A nanobody against a DUF2203 family protein

The nanobody covers a mostly helical surface of its target, a DUF2203 family protein from Actinomycetota. Along this surface, serines and charged side chains lie beside a small hydrophobic patch. All structures and binding effects described here are computed, and none has been measured.

Target sequence: MRYWTLDEATAALPHVREAVGRIRELVEAMQSSAEPNHAQPSGNGQVPGTRSERSAELETLVGELTDQGIVVRDPARGLIDFPAQSPSGREYLLCWLDGEDAIDWWHWPDAGFAGRTPLTSPPE

Starting nanobody: DVQLVESGGGVVQPGGSLRLSCVASGYIFDDFLMGWYRQAPGKEREKVAHIFPGGDTEYADSAKGRFTISRDESKNTVYLQMNSLRPEDTAAYYCRAFDLEDLGFYWGQGTLVTVSS

Predicted starting complex, target first:
């Protein structure tokens, strides 16, 4: 498992924010869509339809985050965790919700979003 | 969650054929983007083929014209028919499901394909 420092997560945040924003758009489109899930066939290979195109883009975006060890907790809300390691070697999560200007919160793995603590009181 | 079990790997001569199967523990056709991936020794895992919930397919350039992904809903199974096999196709082949509802990835344990003369 890859662990993140606050500095690394902060540096990645602009890219993560962009990806999360797009993930949220795709999730909303698929939930609200009466759009037909149909493709325009072409030759031997089939051209993916609108639903197929959204599905492929979602898979790519989520895969890029999870391949880096970033946890997508609630894609519709844009809730993201970065696994980190405290000075004592315990795992904790840097917690970010889309709309927040910076990564200001953390929580233990079992506490979740509701139990998050400001980084001004850092984990030991 | 979804469990995936691959089978059908083995040793085959160049130019030969194999059909891989991926049996899923739960219904996978409405809400999953299914795919085959492979990893050769010392290389990164790469996409081979996708099959979308509506039945559309997508292939990596290295697979086009030689490999066919398909599904059988009655058996809850996804297949990879591999024809005209080459030594560079030697790899562990993995089935993967991407759940479009929870955005989770589920992987099989893999099946080994060896193409050697």
């Amino acid at each position: 498992m890859r662990y993140w420092t606050l500095d690394e997560a902060t540096a990645a945040l602009p890219h993560v924010r962009e990806a999360v924003g797009r993930i949220r758009e795709l999730v909303e489109a698929m939930q609200s869509s009466a759009e037909p899930n149909h493709a325009q066939p072409s030759g031997n290979g089939q051209v993916p339809g609108t639903r197929s195109e959204r599905s492929a883009e979602l898979e790519t975006l989520v895969g890029e985050l999870t391949d880096q060890g970033i946890v997508v907790r609630d894609p519709a809300r844009g809730l993201i965790d970065f696994p980190a390691q405290s000075p004592s070697g315990r795992e904790y999560l840097l917690c970010w919700l889309d709309g927040e200007d910076a990564i200001d919160w953390w929580h233990w793995p079992d506490a979740g979003f509701a139990g998050r603590t400001p980084l001004t009181s850092p984990p030991e | 969650d979804v469990q995936l079990v691959e089978s059908g790997g083995g040793v085959v001569q160049p130019g030969g054929s194999l059909r891989l199967s991926c049996v899923a523990s739960g219904y996978i056709f409405d809400d999953f983007l299914m795919g085959w991936y492979r990893q050769a020794p010392g290389k990164e895992r790469e996409k081979v083929a996708h099959i979308f919930p509506g039945g559309d397919t997508e292939y990596a350039d290295s697979a086009k014209g030689r490999f066919t992904i398909s599904r059988d809903e009655s058996k809850n199974t996804v297949y990879l028919q591999m024809n005209s096999l080459r030594p560079e196709d030697t790899a562990a082949y993995y089935c993967r499901a991407f759940d479009l509802e929870d955005l989770g990835f589920y992987w099989g344990q893999g099946t080994l394909v060896t193409v050697s003369s």

Numbering runs sequentially along each chain and follows no antibody scheme. Target residues are always labelled as such, and all others belong to the binder.

At the start, Leu33, Tyr37, Arg96, Phe98 and Phe105 surround target Glu59. In CDR1, Asp31 forms a salt bridge with target Arg51, while CDR2 lies against target Ser52 and CDR3 covers target Leu58, Val62 and Pro75. Each variant is made from the best design so far, called the current lead, and compared with it.

Variant 1. What does Asp56Ile + Arg96Phe do to the starting design? Asp56 in CDR2 hydrogen-bonds to target Ser52, and Arg96 in CDR3 forms a salt bridge with target Glu59.

Result: The pair is expected to reduce affinity sharply, and no reliable binding pose emerges. Both mutations replace polar partners with hydrophobic groups, which may leave the target's glutamate covered but poorly compensated.

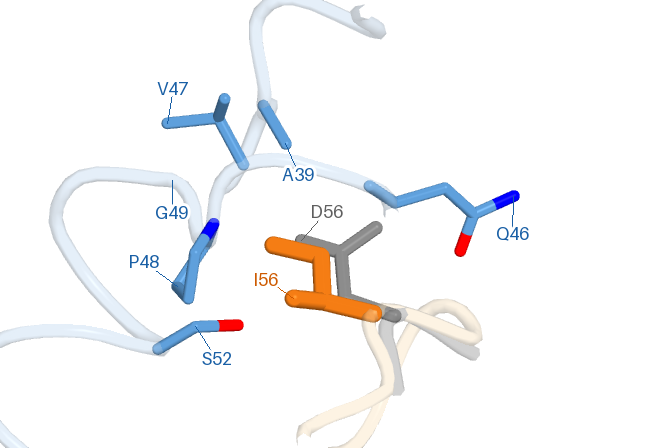
Asp56Ile overlaid on the earlier pose near target Pro48 and Ser52, with the old side chain gray, the new one orange and target residues blue. The close-ups each come from a single predicted structure, whose polar contacts are dashed; the text follows the consensus of the predictions, so the two can differ.

Variant 2. How does Phe52Asp + Asp56Glu + Glu58Lys, all in CDR2, fare? Phe52 rests against target Ser52, Ser55 and Ala56, Asp56 hydrogen-bonds to target Ser52, and Glu58 makes no consistent contact.

Result: It comes out far ahead in the prediction and becomes the current lead. The binder shifts: Asp52 hydrogen-bonds to target Ser52, Glu56 lies against that serine, and framework Lys47 gains a salt bridge to target Glu59. A small polar residue may suit this serine-bearing surface better than a ring, though no mutation can be credited alone.

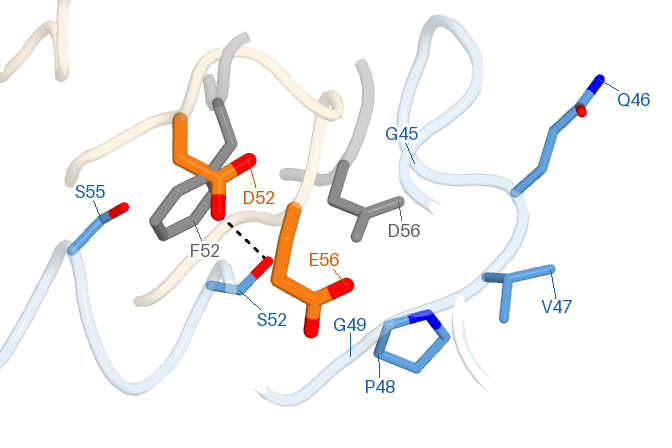
Phe52Asp and Asp56Glu beside target Gly49, Ser52 and Ser55.

Variant 3. What follows from Gly55Ser + Leu103Val? Gly55 in CDR2 has no regular partner, while Leu103 in CDR3 touches target Leu58, Val62 and Pro75.

Result: Predicted affinity is essentially unchanged, and the current lead stays. Ser55 finds no partner either, and Val103 keeps target Val62 and Pro75 but loses target Leu58. That last contact appears dispensable for position 103.

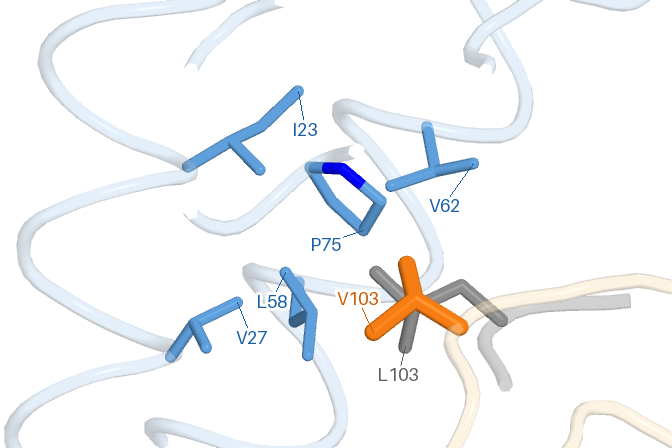
Leu103Val among target Leu58, Val62 and Pro75.

Variant 4. Where does Asp52Gly + Leu100Pro place? Asp52 hydrogen-bonds to target Ser52, and Leu100 in CDR3 sits against target Ser55.

Result: It falls behind in the prediction. In a shifted pose, Gly52 only grazes target Ser52, and Pro100 meets target Met30 and Ser55. Among other rearrangements, Asp31 regains its bridge to target Arg51, while Phe98 loses target Val62. The lost hydrogen bond and altered CDR3 packing may outweigh the gains.

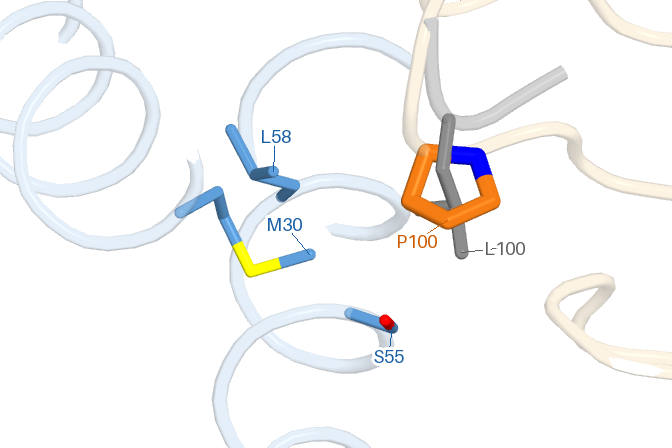
Leu100Pro near target Met30, Ser55 and Leu58.

Variant 5. What is the effect of Leu33Tyr + Arg96Ser + Phe105Trp? Leu33 in CDR1 contacts target Ser55 and Glu59, Arg96 pairs with that glutamate, and Phe105 in CDR3 covers target Glu59, Val62 and Gly63.

Result: These mutations are expected to reduce affinity greatly, leaving no dependable model of the complex. Two larger rings may crowd target Glu59 just as it loses a positive partner.

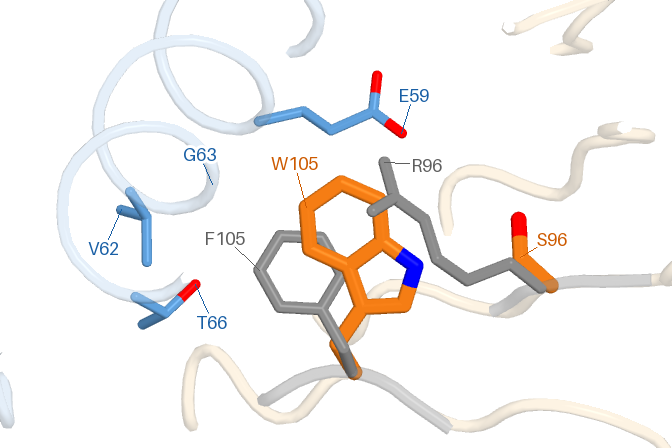
Arg96Ser and Phe105Trp overlaid on the earlier pose, with target Glu59, Val62 and Gly63.

Variant 6. How does Met34Val + Phe105Ile compare? Met34 in CDR1 has no stable target contact, and Phe105 lies across target Glu59, Val62 and Gly63.

Result: The pair is expected to enhance affinity and is carried forward. Ile105 contacts target Val62 and Thr66, and Glu56 now hydrogen-bonds to target Ser52. A branched aliphatic side chain may fit this part of the helix better, although Val34 could contribute indirectly.

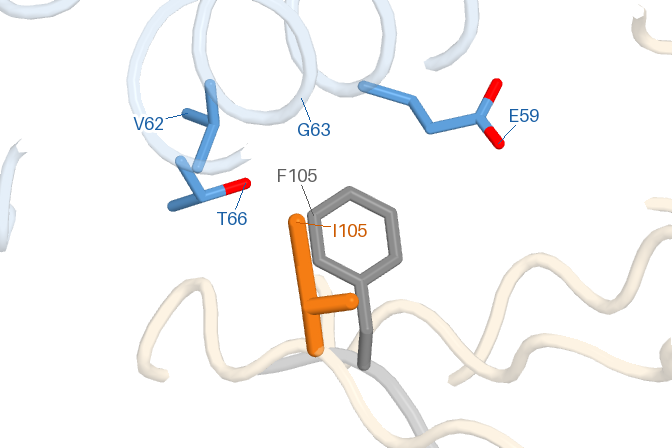
Phe105Ile beside target Glu59, Val62, Gly63 and Thr66.

Variant 7. What happens with Arg96Asp + Phe98Val + Leu103Ile in CDR3? Arg96 bridges to target Glu59, Phe98 covers target Leu58, Glu59 and Val62, and Leu103 meets target Leu58, Val62 and Pro75.

Result: The prediction puts it far behind and cannot place the binder with confidence. Aspartate probably repels target Glu59, and valine would fill much less space than the phenyl ring.

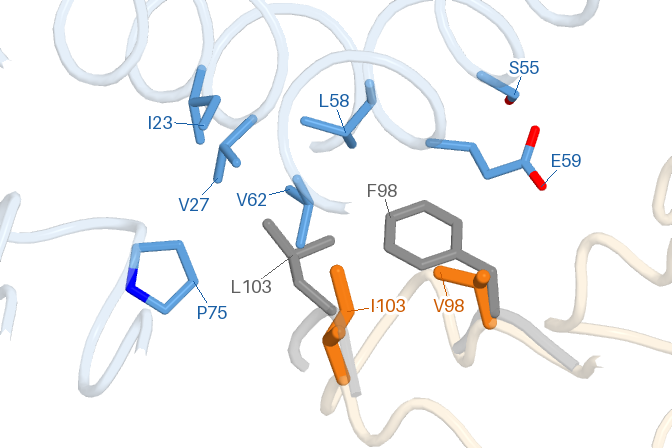
Phe98Val and Leu103Ile overlaid on the earlier pose, with target Leu58, Val62 and Pro75.

Variant 8. How does the design respond to Asp52Arg + Phe98Leu + Leu100Gly? Asp52 hydrogen-bonds to target Ser52, Phe98 spans target Leu58, Glu59 and Val62, and Leu100 touches target Ser55.

Result: Affinity is expected to be much reduced, and the binding geometry is uncertain. Possible causes include a bulky positive group near target Arg51 and the loss of hydrophobic surface from CDR3.

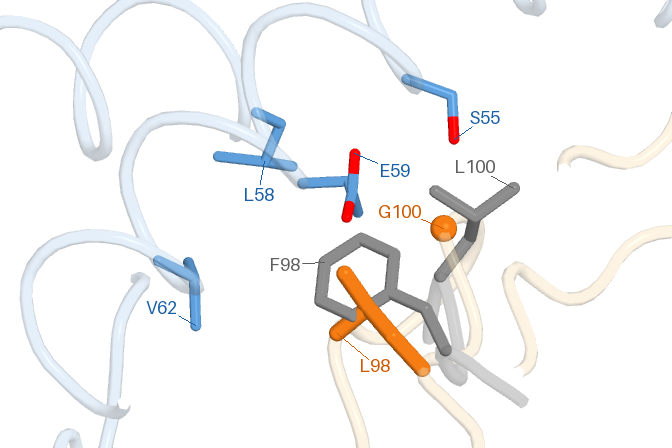
Phe98Leu and Leu100Gly near target Ser55, Leu58, Glu59 and Val62.

Variant 9. What comes of Leu33Val + Phe98Leu + Ile105Leu? Leu33 meets target Ser55 and Glu59, Phe98 contacts target Leu58, Glu59 and Val62, and Ile105 touches target Val62 and Thr66.

Result: This variant comes out far behind in the prediction, without a trustworthy pose. All three side chains remain hydrophobic, which suggests that their size and shape matter too.

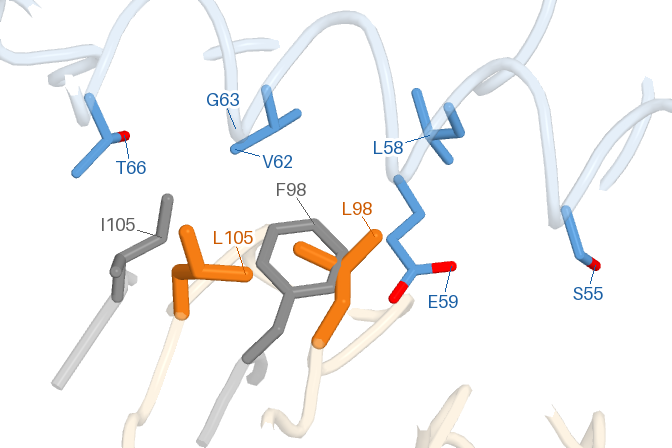
Phe98Leu and Ile105Leu beside target Leu58, Val62 and Thr66.

Variant 10. What does Leu33Gln + Phe98Tyr change? Both original residues flank target Glu59, with Leu33 also reaching target Ser55 and Phe98 reaching target Leu58 and Val62.

Result: The pair is expected to reduce affinity heavily, and no convincing complex forms in the model. Each mutation adds a polar group, which may be costly to bury without a hydrogen-bond partner.

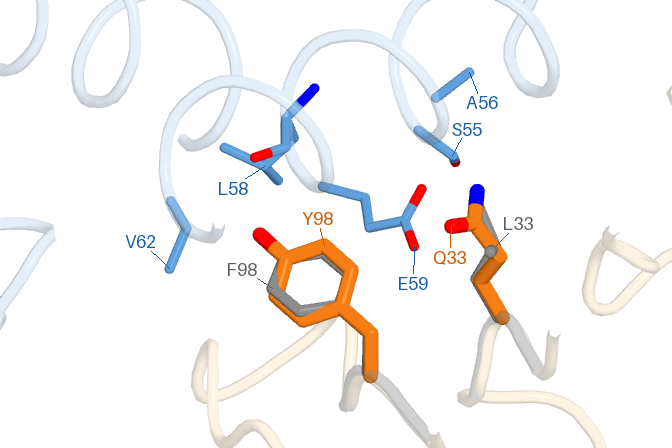
Leu33Gln and Phe98Tyr overlaid on the earlier pose, with target Ser55, Leu58 and Glu59.

Variant 11. Where does Leu33Val + Ile105Phe land? Leu33 lies against target Ser55 and Glu59, and Ile105 against target Val62 and Thr66.

Result: It lands behind the current lead in the prediction. Val33 keeps only target Glu59, while Phe105 returns to target Glu59, Val62 and Gly63 and loses target Thr66. This fits a preference for isoleucine at 105, but the shorter residue at 33 could also be responsible.

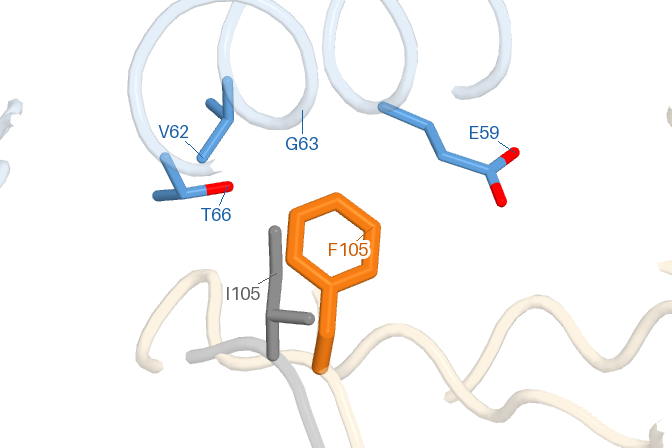
Ile105Phe near target Glu59, Val62, Gly63 and Thr66.

Variant 12. How does Asp52Ser + Glu56Thr + Leu100Ile perform? Asp52 and Glu56 both hydrogen-bond to target Ser52, and Leu100 rests on target Ser55.

Result: The combination is expected to reduce affinity. The binder's new Ser52 still hydrogen-bonds to target Ser52, but Thr56 hardly reaches it. Ile100 retains target Ser55, and Leu33 adds target Ala56. The cost may lie in the lost bond at 56, or in removing negative charge near target Arg51.

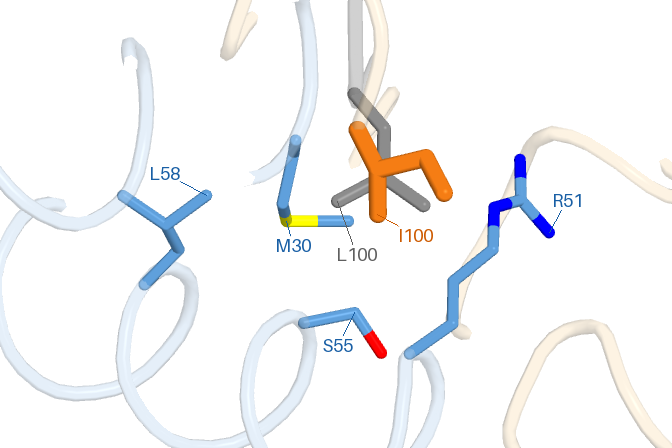
Leu100Ile among target Met30, Arg51, Ser55 and Leu58.

Variant 13. What is the outcome of Leu33Pro + Leu100Phe? Both leucines contact target Ser55, and Leu33 also touches target Glu59.

Result: In the prediction it trails far behind, with no well-defined placement on the target. Proline may distort the backbone at 33, and phenylalanine may be too bulky at 100.

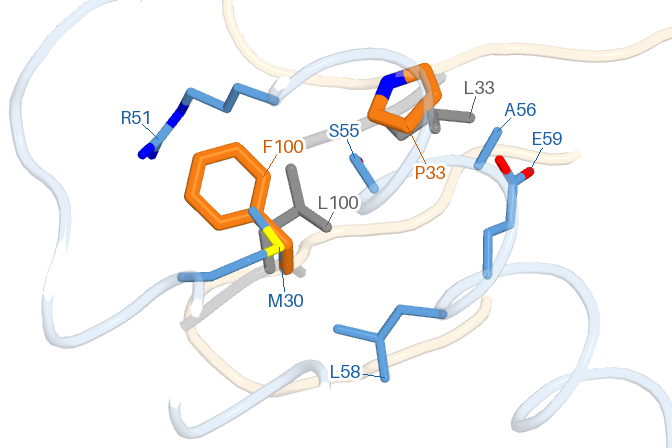
Leu33Pro and Leu100Phe near target Met30, Ser55 and Glu59.

Variant 14. How does Leu33Tyr + Phe98Met + Leu100Val turn out? Leu33 touches target Ser55 and Glu59, Phe98 covers target Leu58, Glu59 and Val62, and Leu100 meets target Ser55.

Result: A large reduction in affinity is expected, and the pose is unresolved. With no contacts to inspect, one plausible reading is that tyrosine crowds the helix while methionine and valine fail to reproduce the CDR3 surface.

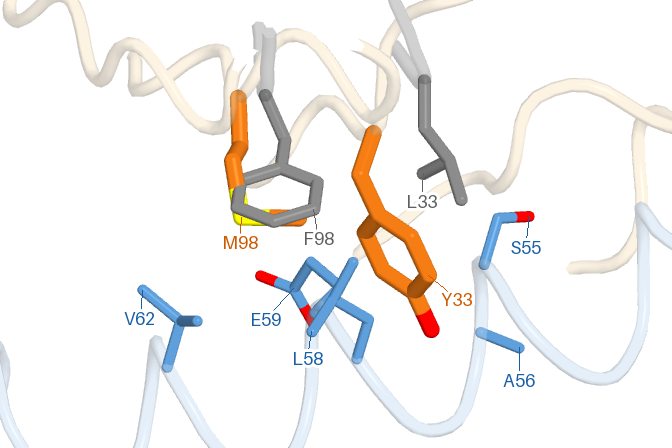
Leu33Tyr and Phe98Met beside target Ser55, Leu58, Glu59 and Val62.

Variant 15. What does Gly54Asp + Gly104Arg do? Neither Gly54 in CDR2 nor Gly104 in CDR3 has a persistent contact with the target.

Result: It comes out ahead in the prediction and becomes the current lead. Asp54 forms a salt bridge with target Arg51, Arg104 finds no regular partner, and Glu56 trades its hydrogen bond to target Ser52 for simple packing. The new charge pair is the likeliest explanation, though an indirect effect of Arg104 cannot be excluded.

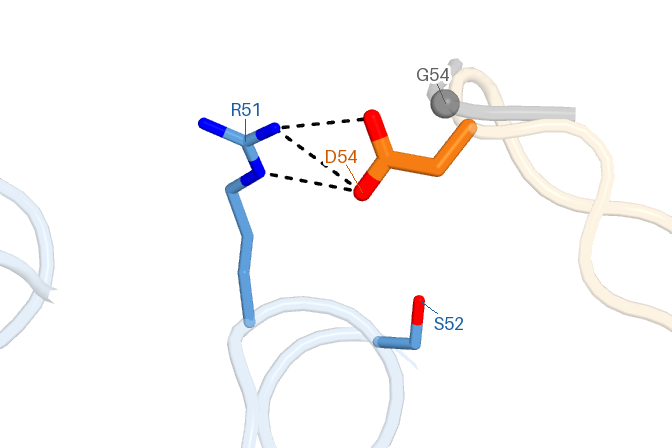
Gly54Asp beside target Arg51 and Ser52.

Variant 16. What follows from Asp52Asn + Asp54Tyr? Asp52 hydrogen-bonds to target Ser52, and Asp54 pairs with target Arg51.

Result: The two mutations are expected to reduce affinity. Asn52 keeps the hydrogen bond, while Tyr54 leans on target His38 and Arg51 without a salt bridge. Glu56 regains its bond to target Ser52, and Ile105 loses target Thr66. Neutral contacts here seem a poor substitute for negative charge.

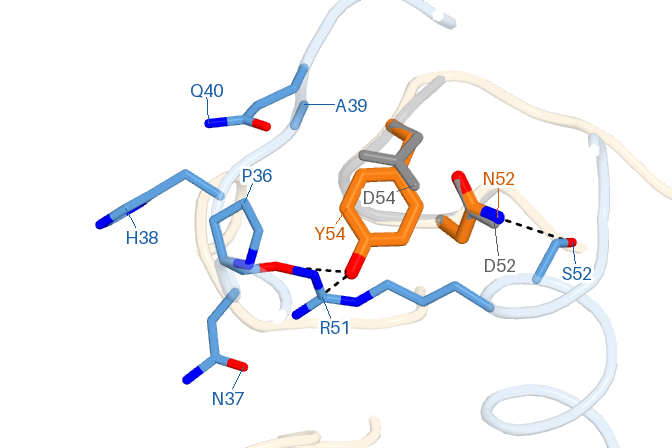
Asp52Asn and Asp54Tyr near target His38, Arg51 and Ser52, with the old binder overlaid on the new pose.

Variant 17. How does Asp54Gln + Arg96Lys + Leu100Pro fare? Asp54 bridges to target Arg51, Arg96 at this stage bridges to both target Glu59 and Asp67, and Leu100 contacts target Ser55.

Result: The prediction leaves it far behind. Gln54 hydrogen-bonds to target Ser52, Lys96 bridges only to target Glu59, and Pro100 merely brushes target Met30 and Ser55. Leu33 moves from target Ser55 to target Ala56, while Glu56 and Ile105 lose their packing against target Ser52 and Thr66, respectively. Lost salt bridges and looser packing probably share the blame.

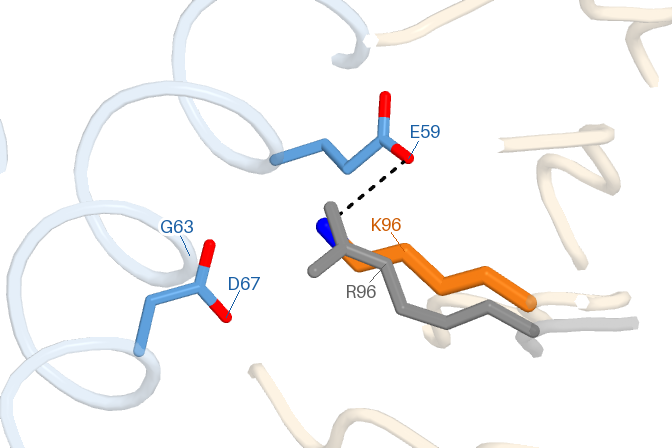
Arg96Lys near target Glu59, Gly63 and Asp67.

The best design overall is variant 15, which comes out far ahead of the start in the prediction and has a confidently modelled interface. It carries Met34Val + Phe52Asp + Gly54Asp + Asp56Glu + Glu58Lys + Gly104Arg + Phe105Ile.

Final nanobody: DVQLVESGGGVVQPGGSLRLSCVASGYIFDDFLVGWYRQAPGKEREKVAHIDPDGETKYADSAKGRFTISRDESKNTVYLQMNSLRPEDTAAYYCRAFDLEDLRIYWGQGTLVTVSS

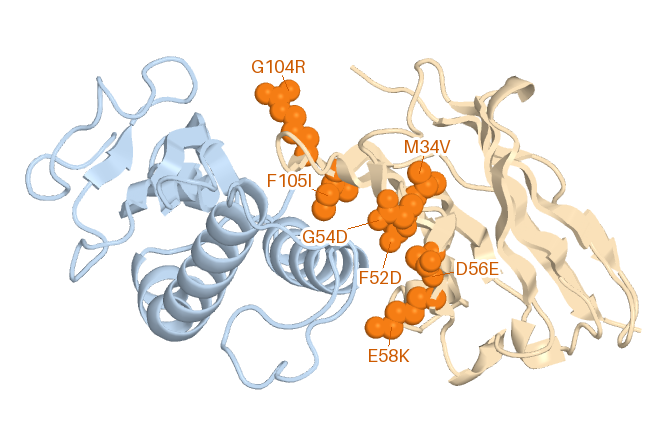
The whole final complex, with the target pale blue, the binder pale orange and side chains that differ from the start as orange spheres.

What does this target want from a binder? The predictions favor surrounding target Glu59 with positive charges and hydrogen-bond donors: Lys47, Tyr37 and Arg96, which also reaches target Asp67. Near target Arg51 and Ser52 they favor an acidic CDR2, with Asp54 supplying a salt bridge, Asp52 a hydrogen bond and Glu56 a close contact.

Along the helix from target Ser55 to target Thr66, they favor closely fitted hydrophobic side chains: leucine at 33 and 100, phenylalanine at 98 and isoleucine at 105. Position 103, facing target Val62 and Pro75, appears to accept either leucine or valine.

The changes to avoid, on these predictions, are removing the CDR2 acids and replacing Leu33, Arg96, Phe98 or Leu100. Every variant that alters one of those four falls behind, even when the substitute is chemically similar. Because the mutations always come in groups, that warning is firmer for the set than for any single position.